# Fitting a minibinder to a TPR protein

The binder covers a mostly helical surface, where leucines and alanines lie among polar and charged side chains, on a tetratricopeptide (TPR) repeat protein from Nocardiopsis algeriensis.

Target: MAWTNLGTALQQLRRFDEAIDAHTRAQQTFHQVGDAHREAMAWLGLGLDHANAGAREEAVKALSQAVPLFEVSGDDHTAAAVRDLIAQIQGNPD

Starting minibinder, 63 residues: SRPRRILRIVLRIFEHSLDKGYDSFDDSSLTSLVNIGAKAIDDDIDPEDQATLARILKRAAAR

The two are predicted to dock like this:
């Protein structure tokens, strides 16, 4: 029921450039302070932003940066999930 | 579909983050999840994934 209304609102929020800018700033900040897990989340956000914008290669580049940061911070579950995500984004045409 | 499979993976990531108490959601991350959900709506999301997305958004709004 509310899902249709949510979908309409979601499409009105397609502000990819602003999301990319925000995640870039977060990634740089967390890198500087040494917070690997939050930096990984920012790289993940960047990857999703590029994927949503149709920039598949840029999405894969960003997601690939997140994987080792999730691993070094001890979040192997998320690292594995991000690897699966990369495979889906790169995936075969069928 | 690829958007539906991508949504499912992203939902697992966000729900895991909430379960572990990682306090890393911000407006930009929610915007990214919202945009992925919007693409998957056009591809007829599995009802279980739809419920998970709604639960994540509700938990994030309550923080």
């Amino acid at each position: 029921m509310a899902w249709t209304n949510l979908g309409t609102a979601l499409q009105q929020l397609r502000r990819f450039d602003e999301a990319i800018d925000a995640h870039t700033r977060a990634q740089q900040t967390f890198h500087q302070v040494g917070d690997a897990h939050r930096e990984a989340m920012a790289w993940l956000g960047l990857g999703l932003d590029h994927a949503n914008a149709g920039a598949r290669e840029e999405a894969v580049k960003a997601l690939s940066q997140a994987v080792p940061l999730f691993e070094v911070s001890g979040d192997d579950h998320t690292a594995a999930a991000v690897r699966d995500l990369i495979a889906q984004i790169q995936g075969n045409p069928d | 579909s690829r958007p539906r499979r991508i949504l499912r993976i992203v939902l697992r990531i966000f729900e895991h983050s909430l379960d572990k108490g990682y306090d890393s959601f911000d407006d930009s991350s929610l915007t990214s999840l919202v945009n992925i959900g919007a693409k998957a709506i056009d591809d007829d999301i599995d009802p279980e994934d739809q419920a998970t997305l709604a639960r994540i958004l509700k938990r994030a709004a309550a923080r």

All structures and binding outcomes here are computed, and none has been measured. Each mutant edits the running best binder and is compared with it.

## Helix 2 and the preceding loop

Problem: Should S28V/S29T go into the affinity-maturation round?

Solution: Yes; it is predicted to boost binding. Binder V28 adds packing against target A19 and A22, while binder T29 keeps a hydrogen bond to target H23. Covering the small nonpolar alanines plausibly helps. Both edits carry forward.

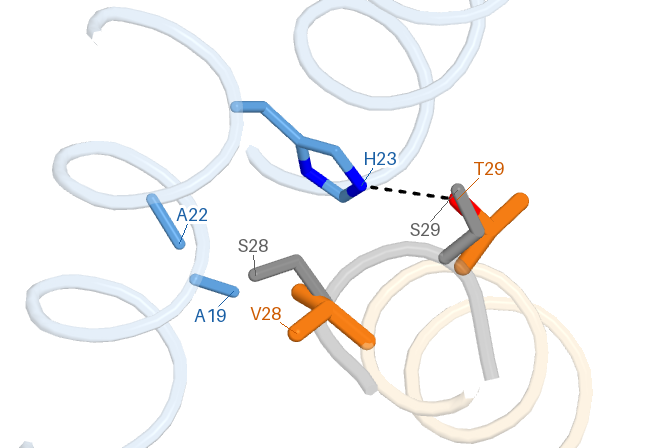
S28V/S29T beside target A19, A22 and H23, with old side chains gray, new ones orange and target residues blue. Only one of the repeated predictions is pictured each time, with dashes for its possible hydrogen bonds; a bond that most other predictions lack is treated as absent in the text.

Problem: What does D23P/F25P do to target engagement?

Solution: Stronger engagement is predicted, and both edits stay. The contacts do not explain it: binder position 23 still only grazes target R38, and positions 24 and 25 lose target M41. The prolines may stiffen the loop.

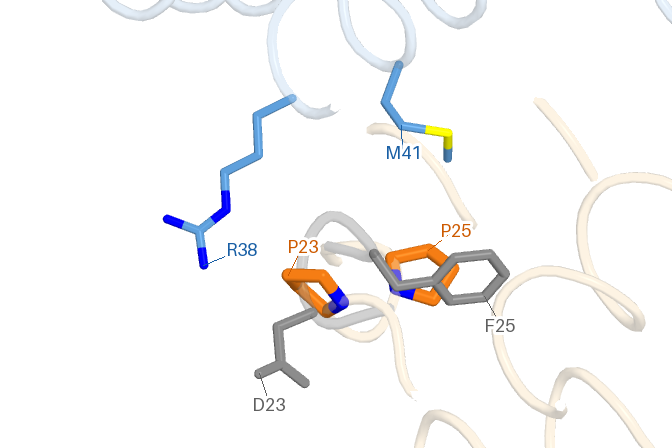
D23P/F25P beside target R38 and M41.

Problem: Is T29S/I36L favourable or unfavourable for binding?

Solution: Strongly unfavourable, as modelled. Binder S29 still bonds to target H23, and binder L36 still meets target L48 and N52, so the contacts offer little explanation. Losing two beta-branched side chains may alter the fit.

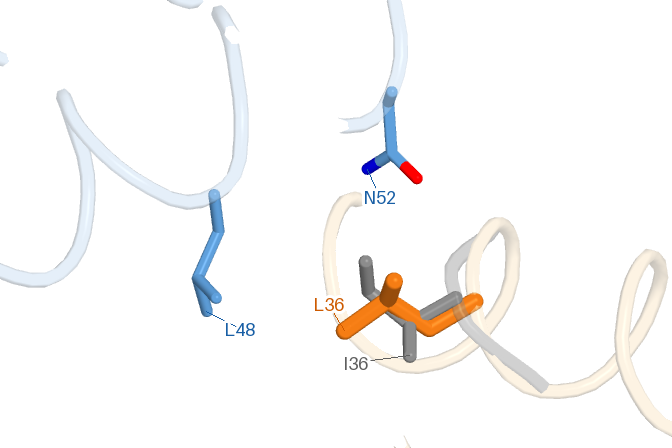
I36L beside target L48 and N52.

Problem: After H16V/K39D, does the binder bind more or less avidly?

Solution: Far less avidly, by prediction. Binder V16 cannot keep the hydrogen bond to target D75. Binder D39 trades bonds to the backbone of target A51 and N52 for a salt bridge with target R14, which apparently cannot cover the losses.

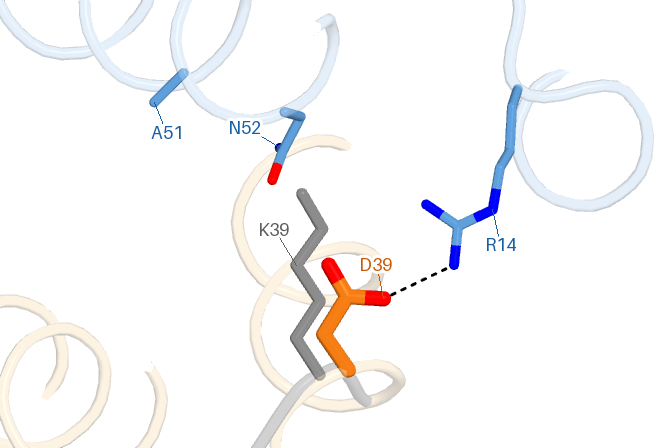
K39D beside target R14, A51 and N52.

Problem: Does P23Q/N35Y belong in the affinity-maturation round?

Solution: No; predicted binding falls sharply. Binder Q23 rests against target R38, and binder Y35 against target Q12, F16 and N52. However, hydrogen bonds to target Q12 and Q88 disappear, perhaps outweighing the added packing.

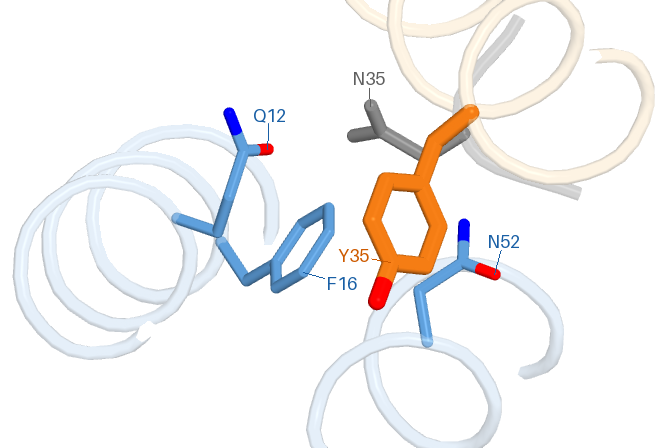
N35Y beside target Q12, F16 and N52.

Problem: How does N35W/K39L affect target engagement?

Solution: Much weaker engagement is expected. Binder W35 reaches target L10 and L13 but gives up the bond to target Q12, while binder L39 only brushes target N52. Nonpolar bulk seems a poor replacement for these hydrogen bonds.

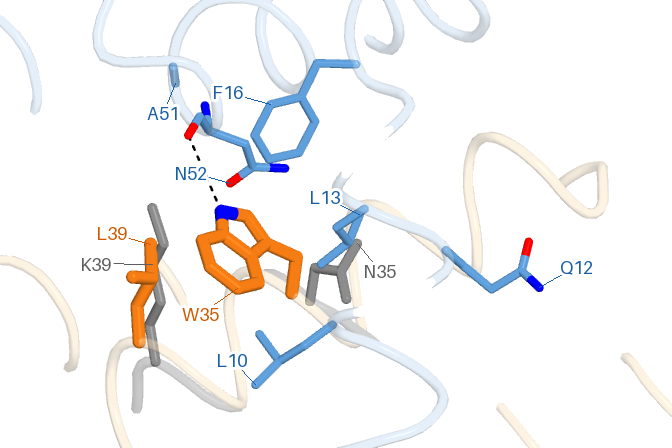
N35W/K39L beside target L10, Q12, L13, F16, A51 and N52.

## The nonpolar face of helix 1

Problem: Is I9L/T29Q favourable or unfavourable?

Solution: Very unfavourable for predicted binding. Binder L9 loses target A81, binder Q29 moves its hydrogen bond from target H23 to the target M41 backbone, and binder F14 leaves target L48. Either edit could unsettle the fit.

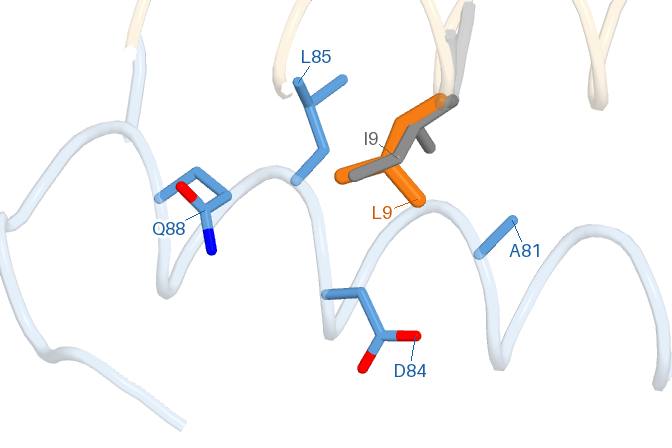
I9L beside target A81, D84, L85 and Q88.

Problem: After I6M/F14L, is binding more or less avid?

Solution: Much less avid, as computed. Binder M6 gains target I89, but binder L14 keeps none of the phenylalanine's packing against target M41, L44 and L48. Uncovering that hydrophobic patch is a plausible cause, though the edits are not separated.

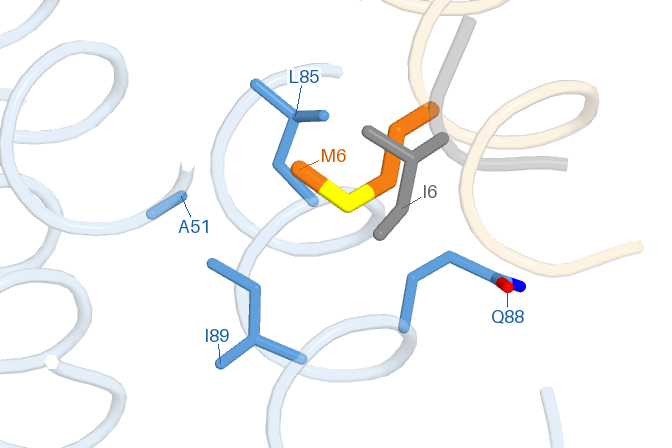
I6M beside target A51, L85, Q88 and I89.

## Back to helix 2 and the loop

Problem: Should V28S/T29S enter affinity maturation?

Solution: No; restoring the serines is predicted to undermine binding. Binder S29 keeps the bond to target H23, but binder S28 loses target A22. This again suggests a preference for the valine and threonine pair.

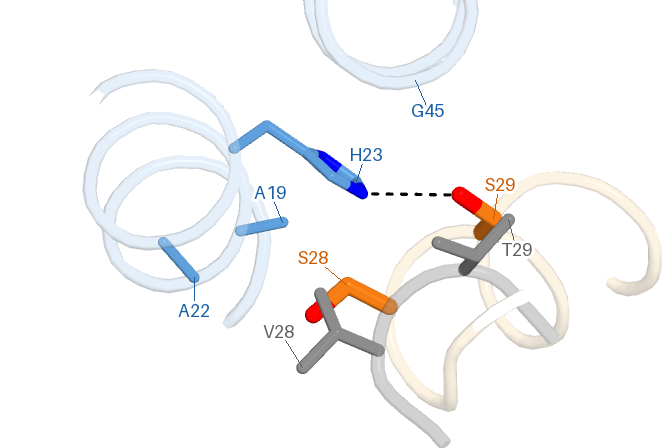
V28S/T29S beside target A19, A22 and H23.

Problem: What follows from Y22E/P23D/N35D for engagement?

Solution: Modelled engagement is far weaker. Binder D23 gains a salt bridge with target R38, but binder E22 replaces aromatic packing with a negative charge near target D75, probably a repulsion. Binder H16 loses its bond to that aspartate, and binder D35 lacks the bond to target Q12.

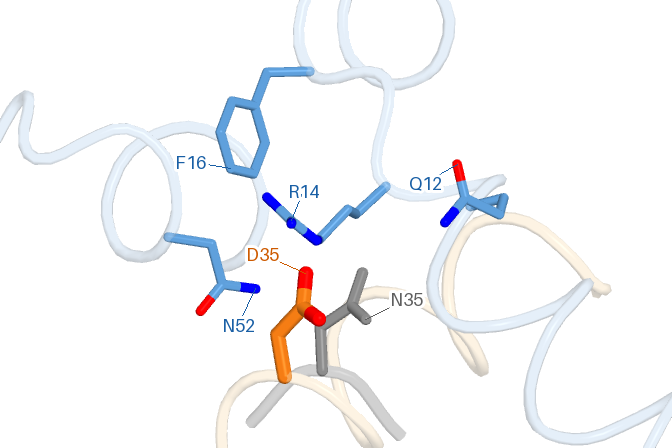
N35D beside target Q12, R14, F16 and N52.

## Polar contacts along both helices

Problem: Is R12E/I41V/D44G favourable or unfavourable?

Solution: Favourable for predicted binding, so all three edits join the running best. Where arginine only skims target H77, binder E12 packs against it and forms a hydrogen bond. That may explain the gain, although binder V41 and G44, which lack stable target contacts, could act through the fold.

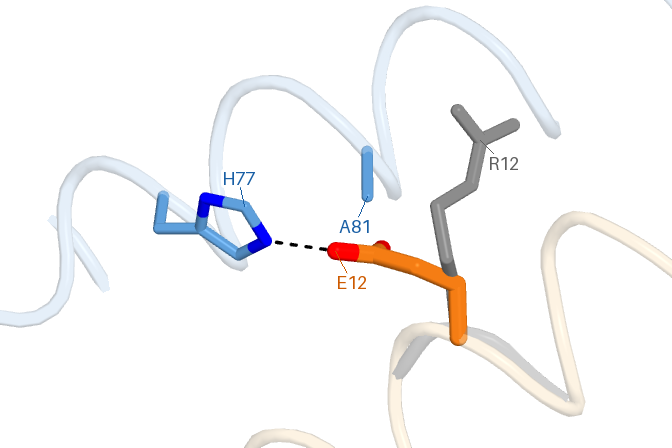
R12E beside target H77 and A81.

Problem: After V28F/K39R, does the binder hold on more or less avidly?

Solution: Less avidly, by prediction. Binder F28 spreads across target E18, A19 and A22, and binder R39 adds a bond to target N52. Yet binder I36 loses target L48 and N52, suggesting that the larger side chains displace helix 2.

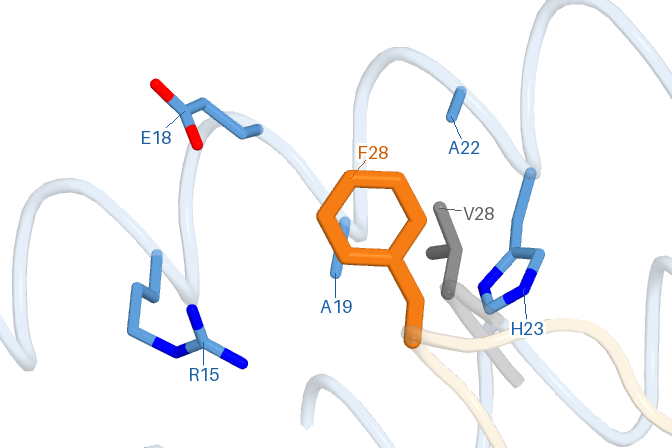
V28F beside target E18, A19 and A22.

Problem: Should R2T/S32A/K39E go into affinity maturation?

Solution: No; it is expected to weaken binding. Binder T2 loses bonds to the backbone of target Q88 and G91, binder A32 swaps a bond to target D49 for packing against target L48, and binder E39 disengages. Any of these polar losses could matter.

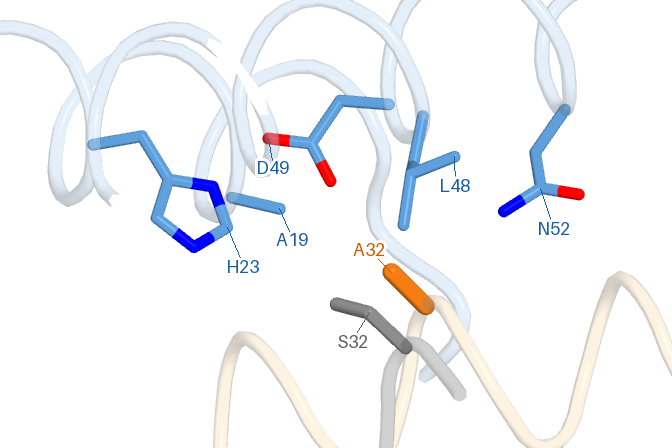
S32A beside target L48, D49 and N52.

Problem: What is the consequence of E12R/V28D for engagement?

Solution: Predicted engagement drops steeply. Binder R12 forfeits the bond to target H77. Binder D28 lies against target A19 and H23, where partly burying a charge may be costly.

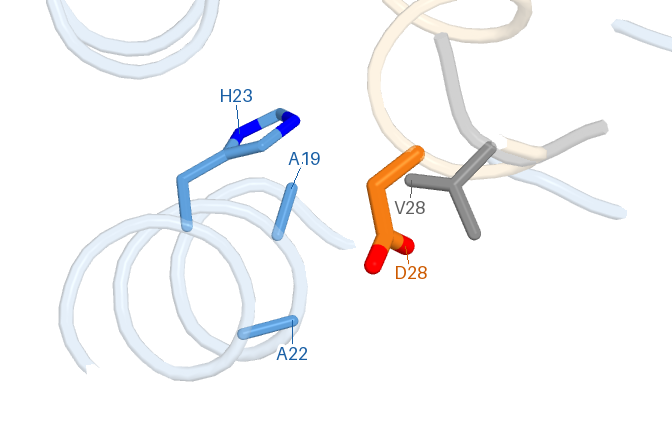
V28D beside target A19, A22 and H23.

Problem: Is S17N/I36T favourable or unfavourable?

Solution: Neither; predicted binding is about the same, and the running best stands. Binder N17 settles against target M41, while binder T36 gives up packing against target L48 and N52 but hydrogen-bonds to the latter. Gains and losses may cancel.

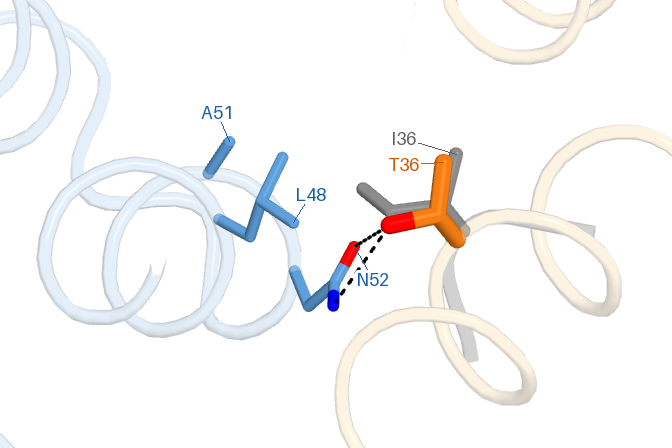
I36T beside target L48, A51 and N52.

Problem: After H16Y/N35M, is binding more or less avid?

Solution: Less avid, as modelled. Binder Y16 stays against target H77 but loses the bond to target D75. Binder M35 adds packing against target F16, apparently without making up the difference.

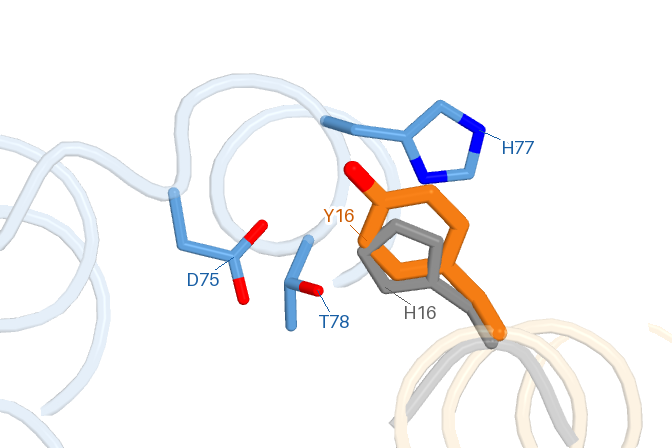
H16Y beside target D75, H77 and T78.

## The whole interface

The overall best carries R12E/D23P/F25P/S28V/S29T/I41V/D44G. It is predicted to bind far better than the start, with a confidently modelled interface.

Final design: SRPRRILRIVLEIFEHSLDKGYPSPDDVTLTSLVNIGAKAVDDGIDPEDQATLARILKRAAAR

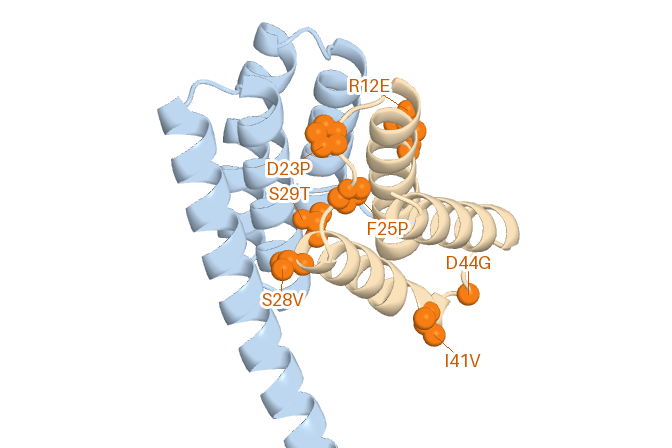
The final complex, with target pale blue, binder pale orange and side chains that differ from the start as orange spheres.

Because the edits come in groups, preferences at single positions are inferences. The predictions favour a nonpolar centre: binder I6, I9, V10 and I13 over the region around target A81 and L85, aromatic binder F14 over target M41, L44 and L48, and compact binder V28 against target A19. Binder I36 also covers target L48, though threonine is tolerated alongside S17N.

Around that centre they favour hydrogen-bonding side chains, pairing binder R2 with target Q88, E12 with H77, H16 with D75, T29 with H23, S32 with D49, and K39 with N52. In the binder's loop they favour keeping Y22, with prolines at 23 and 25.

They argue against acids at binder positions 22, 28 and 39, replacing binder N35, shrinking binder F14, and giving up the hydrogen bonds of binder H16 or K39 for nonpolar packing.